The binder, a nanobody, covers a surface of ribosome-binding factor A from Rhodovulum where helices lie beside beta strands and their adjoining loops. The patch mixes aliphatic and aromatic side chains with polar and charged ones.

Target sequence: MENIAKAIEEVVRDRFADVRIVRVDVEEGQDHDGDQVFFVRVVFDSEIKDLDAAKLSGITRHLRSRLFDLGDERFPYTRFISQADFEGEAA

Starting nanobody: EVQLQESGGGLVQAGGSLRLSCAASGSNLSKDLMGWYRQAPGKQREVVAVISSRGSTSYVDSVKGRFTISRDNAKNTVYLQMNSLKPEDTAVYYCNVIGWEGGPEAEWGKGTLVTVSS

Predicted structure:
């Protein structure tokens, strides 16, 4: 798990090197059909307005490619959450 | 589980306009990055527009200046205003959470067909 979580974080930070990524959280879980999946939460510091739409939407393909290289076929459901929304939720 | 229902598609002549709607239920998506995608015959589903929880937007070059994504978080709904439509815009249009593309088909709505005739 720790190697997989690190690999996921590396993919995210490499893809968004020009954005301040506050944290990348990775959890194992099941979808509503009981299939094993990952839940990936990407917390970013700033507005997404300077990010390219294709980069944002393509993250899952890059994550799946990296996971496949590690022998893992679990789908990485990814959510992007601003630091402000993340801290408001926790506060 | 999220259920997504796209609507507003139809047949329109080149230069025309359409407004698409995406109603989400089963989960509140107000804090998520949302996007509109399209899939033309024989092609993969591709993103065209993204909107943040706070209303910031991003577009692919092929639709910049012609398409406008917006959202109404109180209604858990996302919209796509499409102006100056071209035949190459012909596709089935879908909405979803950004980061879920390539996932199980059950996570996607049925889409709404847009046909642009010359």
């Amino acid at each position: 798990m720790e190697n997989i979580a690190k690999a996921i974080e590396e993919v995210v930070r490499d893809r968004f090197a020009d954005v301040r990524i506050v944290r990348v959280d990775v959890e194992e879980g099941q979808d509503h059909d009981g299939d094993q999946v990952f839940f990936v939460r990407v917390v970013f510091d700033s507005e997404i307005k300077d990010l390219d739409a294709a980069k944002l939407s393509g993250i899952t393909r890059h994550l799946r490619s990296r996971l496949f290289d590690l022998g893992d076929e679990r789908f990485p459901y990814t959510r992007f959450i601003s630091q402000a929304d993340f801290e408001g939720e926790a506060a | 589980e999220v259920q997504l229902q796209e609507s507003g598609g139809g047949l329109v002549q080149a230069g025309g306009s359409l407004r698409l709607s995406c109603a989400a239920s089963g989960s509140n998506l107000s804090k998520d990055l949302m996007g509109w995608y399209r899939q033309a015959p024989g092609k993969q589903r591709e993103v065209v527009a993204v909107i943040s929880s706070r209303g910031s937007t991003s577009y692919v070059d092929s639709v910049k200046g012609r398409f406008t994504i917006s959202r109404d978080n109180a209604k858990n709904t996302v919209y796509l205003q499409m102006n100056s439509l071209k035949p190459e815009d012909t596709a089935v249009y879908y909405c979803n959470v950004i980061g879920w593309e390539g996932g199980p088909e059950a996570e996607w709505g049925k889409g709404t067909l847009v046909t642009v005739s010359s």

All structures and effects on binding described here are inferred by computation, and none is measured. Numbering is sequential along each chain and follows no antibody scheme. Every substitution is made in the nanobody, and each variant is compared with the working design, which it replaces only if it ranks better.

What happens on changing leucine 33 to isoleucine? This CDR1 leucine rests against the target's Ile48 and Phe80.

Result: The variant ranks about the same, and leucine stays. Isoleucine keeps target Phe80 and trades Ile48 for Leu56, while binder Gly99 loses a backbone hydrogen bond to target Thr60. This hydrophobic patch seems to accept either isomer.

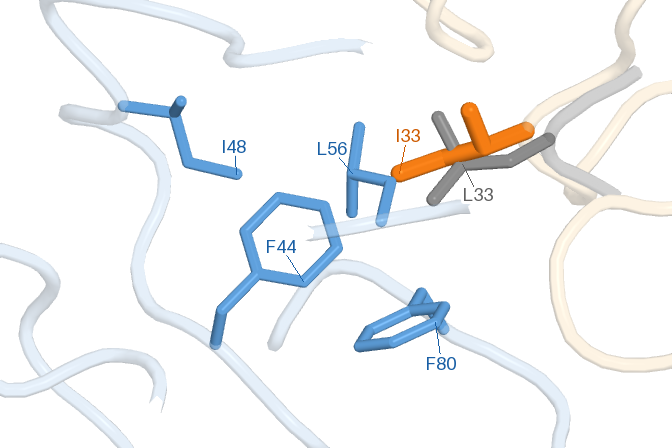
Leucine 33 to isoleucine, with the old side chain gray, the new one orange, and target Phe44, Ile48, Leu56 and Phe80 blue. Dashes in these pictures mark polar contacts in a single prediction; the text counts only contacts that most of the models share.

In CDR3, Pro104 lies against target Tyr77. What does proline 104 to leucine do?

Result: Predicted affinity increases, and Leu104 joins the working design. Its backbone hydrogen-bonds to target Tyr77, plausibly because replacing proline frees a backbone NH and relaxes the loop. Elsewhere, binder Tyr37 and Val47 gain contact with target Ser57 and Ala54 respectively, and binder Arg54 forms a salt bridge with target Asp85.

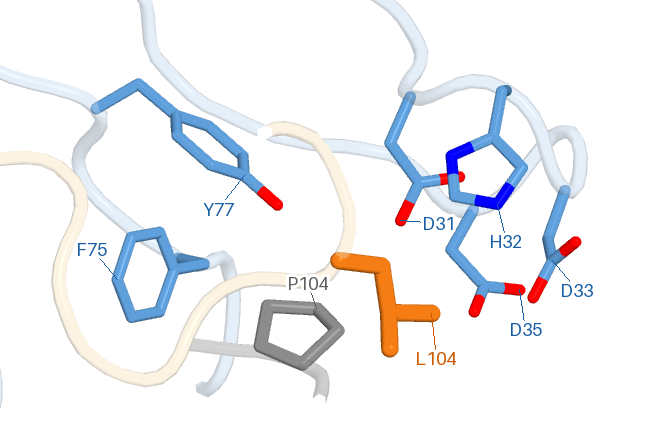
Proline 104 to leucine, near target His32, Phe75 and Tyr77.

How does tryptophan 100 to phenylalanine fare? This CDR3 tryptophan leans on target Tyr77 and hydrogen-bonds to the backbone of target Thr78.

Result: It ranks far worse, and the nanobody cannot be placed reliably on the target. Phenylalanine is smaller and lacks the indole NH, and either difference could matter.

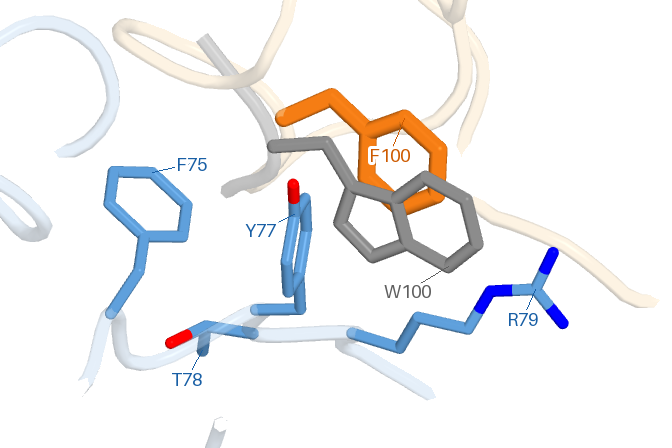
Tryptophan 100 to phenylalanine, beside target Tyr77, Thr78 and Arg79.

What follows from serine 58 to glutamate together with glutamate 105 to asparagine? Ser58 in CDR2 touches target Ile48 and hydrogen-bonds to the backbone of Leu51 and Ala53. Glu105 in CDR3 sits near the target's like-charged Asp31 and hydrogen-bonds to its His32 and Tyr77.

Result: The pair is predicted to bind far worse, with no dependable model of the complex. A charge beside hydrophobic residues at binder position 58 or disrupted hydrogen bonds at 105 could be responsible, but the effects cannot be separated.

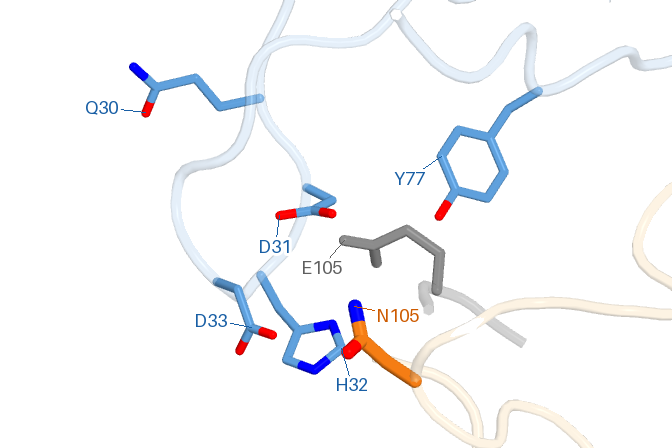
Glutamate 105 to asparagine, laid onto the earlier design's pose near target Asp31, His32 and Tyr77.

Ile98 in CDR3 contacts the target's Leu56, Ser57 and Phe80. What is the effect of isoleucine 98 to valine?

Result: Predicted affinity decreases. Valine still reaches target Leu56 and Phe80 but not Ser57, and binder Tyr37 also loses touch with that serine. Isoleucine's extra carbon probably helps fill the space against the helix.

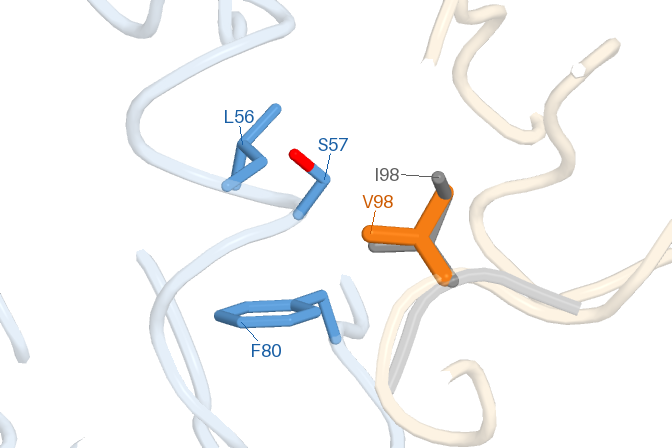
Isoleucine 98 to valine, with target Leu56, Ser57 and Phe80.

What about glycine 102 to isoleucine? This CDR3 glycine only grazes target Phe75.

Result: The variant ranks far worse. Isoleucine meets target Thr60 and Arg61, but binder Tyr37, Val47 and Ile98 lose contacts with the helix at target Ala54 and Ser57. A bulky, branched residue may prevent a loop shape that glycine allows.

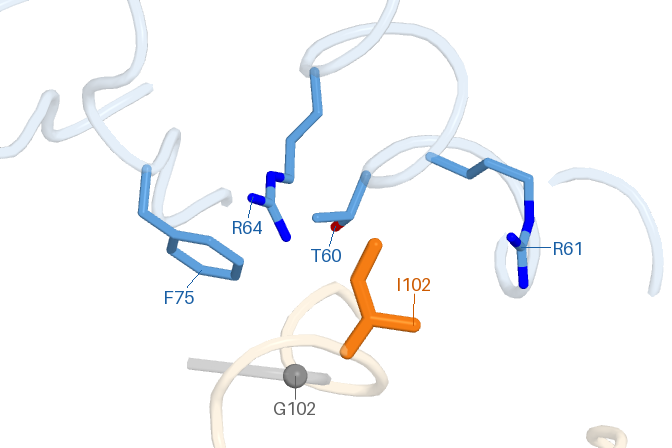
Glycine 102 to isoleucine, among target Thr60, Arg61, Arg64 and Phe75.

Ser56 in CDR2 hydrogen-bonds to target Glu47 and touches Ile48 next to it. How does serine 56 to glutamate compare?

Result: It is predicted to bind worse. Glutamate touches both target residues, but the hydrogen bond gives way to a close approach of negative charges, which probably repel.

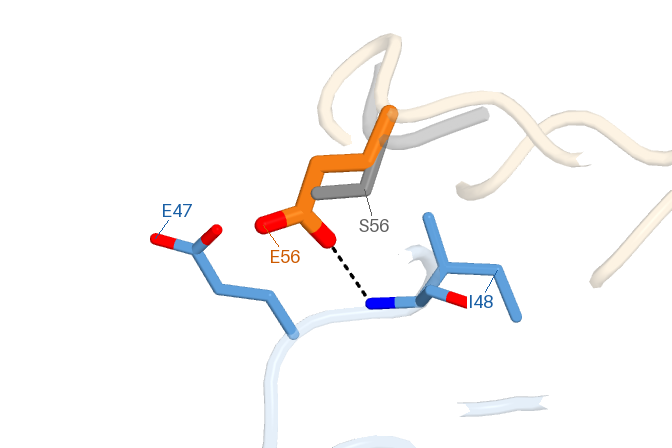
Serine 56 to glutamate, next to target Glu47 and Ile48.

What comes of serine 58 to leucine? The serine touches target Ile48 and hydrogen-bonds to the target backbone at Leu51 and Ala53.

Result: This variant ranks better and becomes the working design. Leucine lies across target Ile48, Lys49, Leu51, Asp52 and Ala53. Its broad nonpolar contact apparently outweighs the serine's hydrogen bonds, which may be worth little where water can supply them instead.

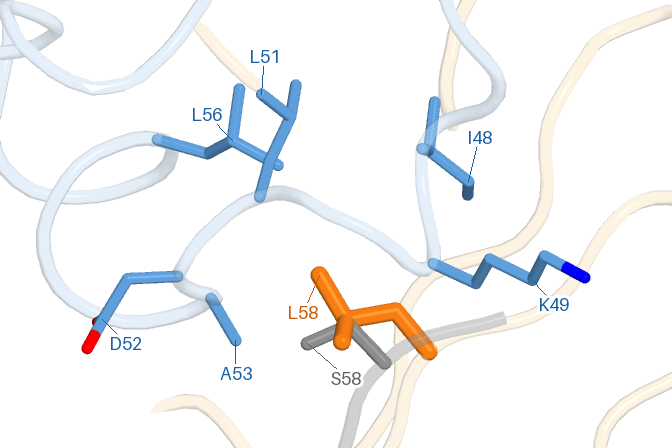
Serine 58 to leucine, with target Ile48, Lys49, Leu51, Asp52 and Ala53.

How does CDR2 respond to valine 50 to phenylalanine plus arginine 54 to lysine? The valine contacts target Ile48, and the arginine forms a salt bridge with target Asp85.

Result: Predicted affinity decreases sharply, and no trustworthy bound arrangement emerges. Lysine keeps the positive charge, so crowding by phenylalanine is a reasonable suspicion, though neither substitution is tested alone.

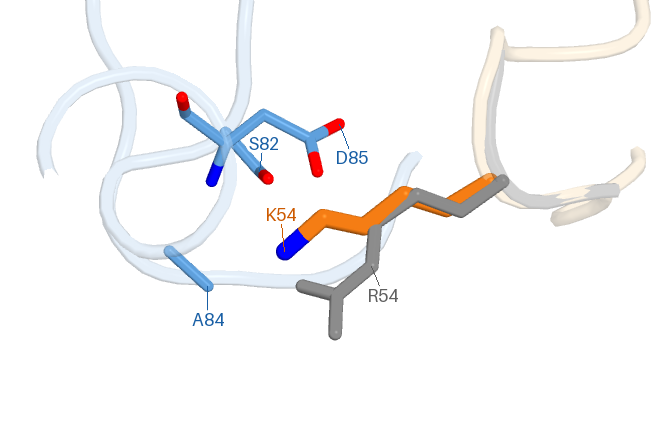
Arginine 54 to lysine, overlaid on the earlier design's pose near target Ser82, Ala84 and Asp85.

Gly99 in CDR3 makes a backbone-to-backbone hydrogen bond with target Thr78. What does glycine 99 to serine bring?

Result: It ranks far worse, and its position on the target is uncertain. So close to the target strand there may be no room for even a small side chain, or the backbone may need angles that favor glycine.

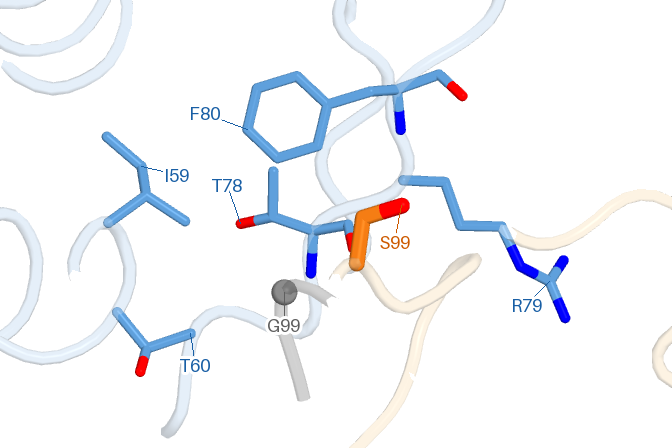
Glycine 99 to serine, laid onto the earlier design's pose beside target Thr60, Thr78 and Phe80.

What happens with leucine 33 to glycine and arginine 54 to valine? The leucine now touches target Ile48, Leu56 and Phe80, and the arginine pairs with target Asp85.

Result: The variant is predicted to bind far worse and yields no reliable complex. It gives up a hydrophobic side chain and a charged one at once, so the share of each loss is unknown.

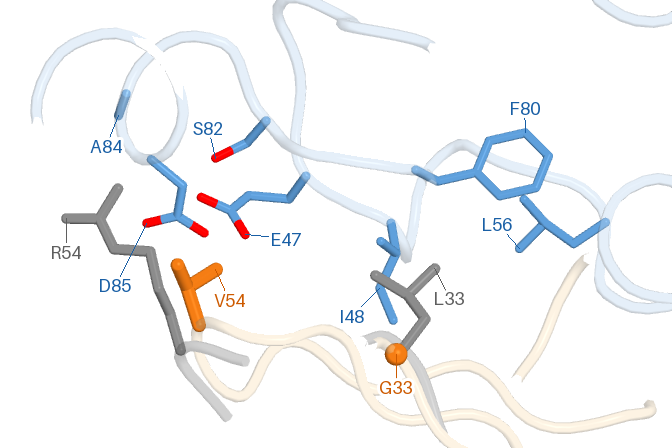
Leucine 33 to glycine and arginine 54 to valine, set on the earlier design's pose with target Ile48, Leu56, Phe80 and Asp85.

With Leu58 in the binder, how does tryptophan 100 to phenylalanine fare? Here the tryptophan contacts target Tyr77 and Arg79.

Result: Again it ranks far worse. Phenylalanine keeps target Tyr77 but loses Arg79, and the hydrogen bond to target Thr60 moves from the backbone of binder Glu101 to that of Gly99. The smaller ring seems to change how CDR3 sits.

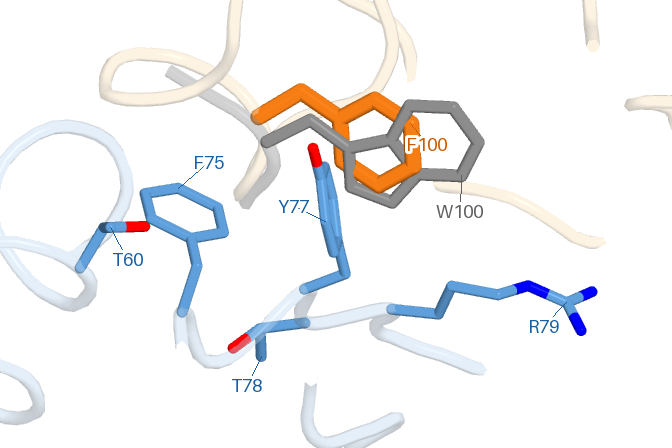
Tryptophan 100 to phenylalanine, with target Thr60, Tyr77 and Arg79.

Binder Leu33 sits among target Ile48, Leu56 and Phe80. What is the effect of leucine 33 to phenylalanine?

Result: Predicted affinity decreases greatly. The ring reaches target Phe44 and Ile81 but leaves Leu56, and binder Leu104 loses its hydrogen bond to target Tyr77. Since isoleucine is tolerated here, the likely problem is the ring's size or shape.

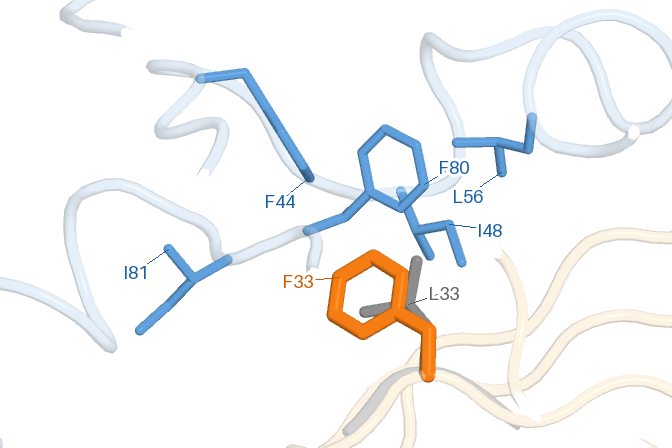
Leucine 33 to phenylalanine, among target Phe44, Ile48, Leu56, Phe80 and Ile81.

What about leucine 33 to proline combined with threonine 57 to isoleucine? The leucine occupies the same hydrophobic patch, while Thr57 in CDR2 only brushes target Ile48 and Lys49.

Result: The combination ranks far worse. Proline makes only faint contact with target Phe80, and isoleucine stays as peripheral as threonine. The nanobody shifts, and its Ile98 loses target Leu56 and Phe80. These changes suggest proline as the cause without isolating it.

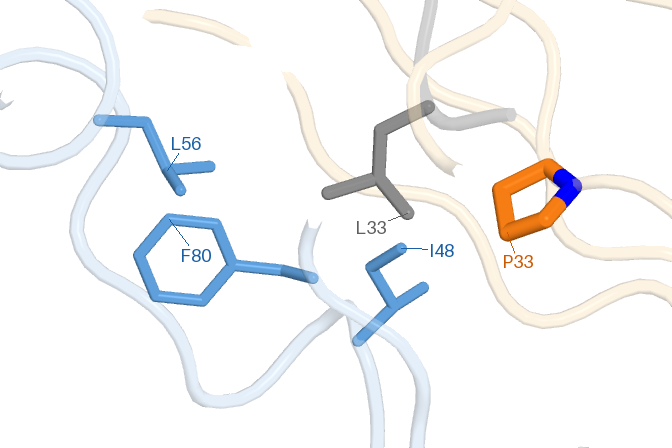
Leucine 33 to proline, facing target Ile48, Leu56 and Phe80.

How do arginine 54 to valine and threonine 57 to serine fare together? The arginine has its salt bridge to target Asp85, and the threonine lightly touches target Ile48 and Lys49.

Result: This variant is predicted to bind worse. Valine has no consistent contact with the target, and serine just skims target Lys49. Losing the salt bridge with nothing in return may explain this, although the serine could contribute.

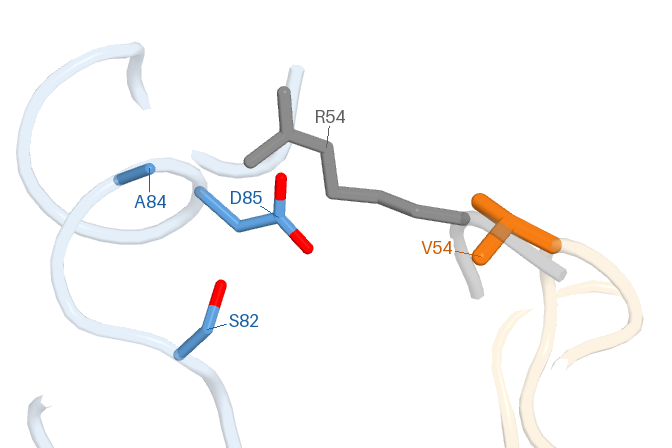
Arginine 54 to valine, near target Ser82, Ala84 and Asp85.

What follows from aspartate 32 to tyrosine along with arginine 54 to serine? Both old residues form salt bridges, Asp32 in CDR1 with target Arg79 and Arg54 in CDR2 with target Asp85.

Result: Predicted affinity increases, and both substitutions enter the working design. Tyrosine lies against target Arg79, which gains a hydrogen bond with the backbone of binder Lys31, while serine scarcely reaches target Asp85. Aromatic rings often sit well against arginine's flat charged group, which may help here, but neither substitution can be credited alone.

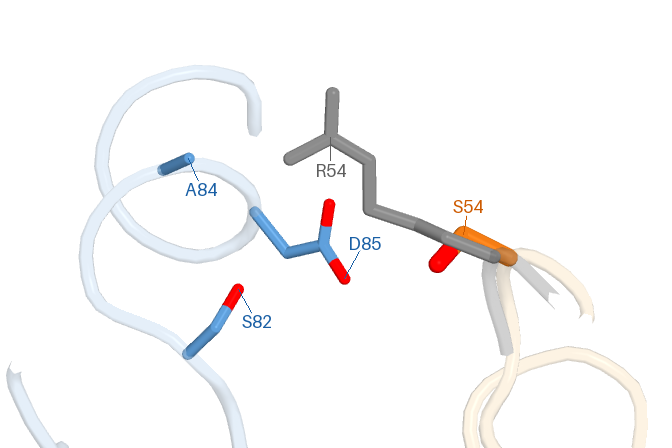
Arginine 54 to serine, near target Ser82, Ala84 and Asp85.

In this new working design, Trp100 rests on target Tyr77. What does tryptophan 100 to phenylalanine do here?

Result: Once more, the variant ranks far worse. Phenylalanine touches target Tyr77, Thr78 and Arg79, so its own contacts do not explain the drop. Binder Lys31 loses its hydrogen bond to target Arg79, and binder Leu33 and Leu58 lose target Ile48 and Lys49 respectively, suggesting that tryptophan helps seat the wider interface.

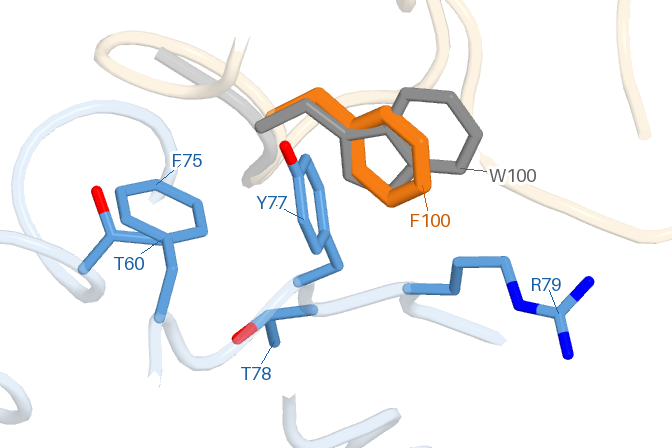
Tryptophan 100 to phenylalanine, alongside target Phe75, Tyr77, Thr78 and Arg79.

What comes of glycine 103 to alanine? This CDR3 glycine makes only glancing contact with target Phe75 and Tyr77.

Result: It is predicted to bind far worse. Alanine settles against both rings, but the backbone hydrogen bonds from binder Glu101 to target Thr60, and from binder Leu104 and Glu105 to target Tyr77, disappear. The added methyl group probably distorts the loop.

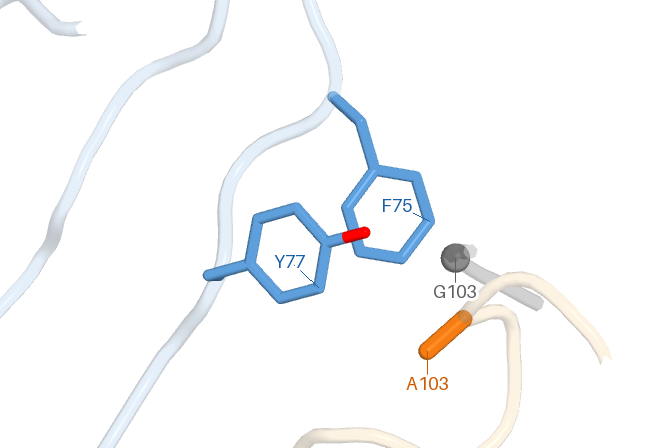
Glycine 103 to alanine, beside target Phe75 and Tyr77.

How does leucine 33 to phenylalanine fare alongside isoleucine 98 to valine? Both old residues contact target Leu56 and Phe80, with the leucine also reaching target Ile48 and the isoleucine target Ser57.

Result: The pair ranks far worse. Phenylalanine gains target Phe44 but loses Leu56, and valine loses target Ser57. Each substitution also ranks lower alone, and trimming one side chain does not appear to make room for enlarging the other.

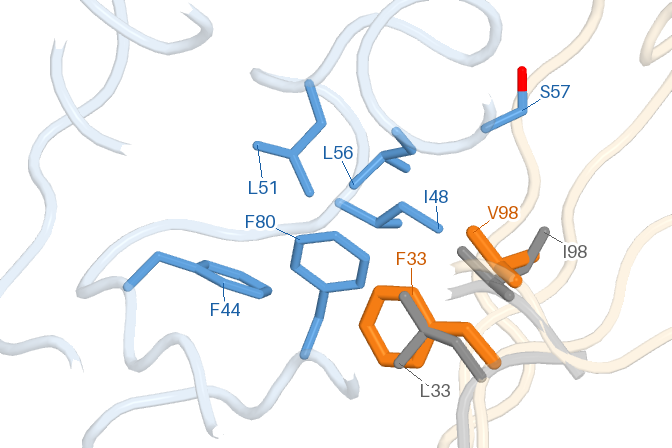
Leucine 33 to phenylalanine and isoleucine 98 to valine, with target Phe44, Ile48, Leu56, Ser57 and Phe80.

The best design overall carries aspartate 32 to tyrosine, arginine 54 to serine, serine 58 to leucine and proline 104 to leucine. It ranks far better than the starting nanobody, and its interface is predicted with confidence.

Final nanobody: EVQLQESGGGLVQAGGSLRLSCAASGSNLSKYLMGWYRQAPGKQREVVAVISSSGSTLYVDSVKGRFTISRDNAKNTVYLQMNSLKPEDTAVYYCNVIGWEGGLEAEWGKGTLVTVSS

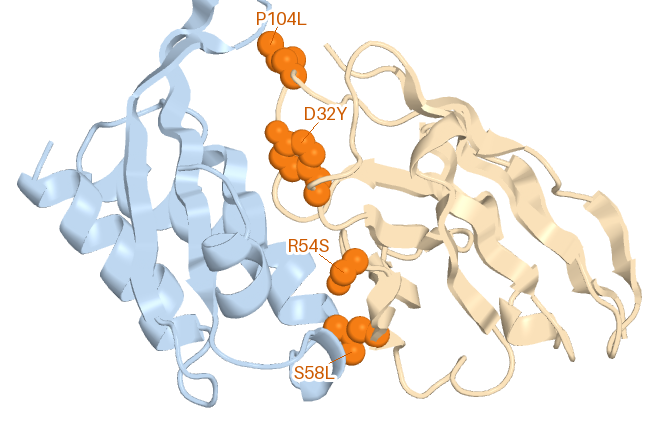
The whole final complex, with the target pale blue, the binder pale orange and the side chains that differ from the start as orange spheres.

Against this target, the predictions favor aliphatic side chains over the hydrophobic patch formed by its Ile48, Leu56 and Phe80. In the binder, that means leucine or isoleucine at 33, isoleucine in preference to valine at 98, and leucine at 58 to extend the contact toward target Leu51 and Ala53.

Along the target strand from Tyr77 to Arg79, they favor a CDR3 that can make backbone hydrogen bonds, with glycine at 99, 102 and 103, tryptophan at 100, and leucine in place of proline at 104. Binder Tyr32, against target Arg79, and binder Ser54 are favored as a pair, even though they replace salt bridges. Binder Ser53 and Glu105 supply further hydrogen bonds, but their individual worth is untested.

The predictions argue against an aromatic ring at binder position 33, a smaller ring at 100, a negative charge at 56 beside target Glu47, and side chains added to the CDR3 glycines. Several of these make new local contacts and still rank lower, so a substitution is best judged by what it preserves across the whole interface.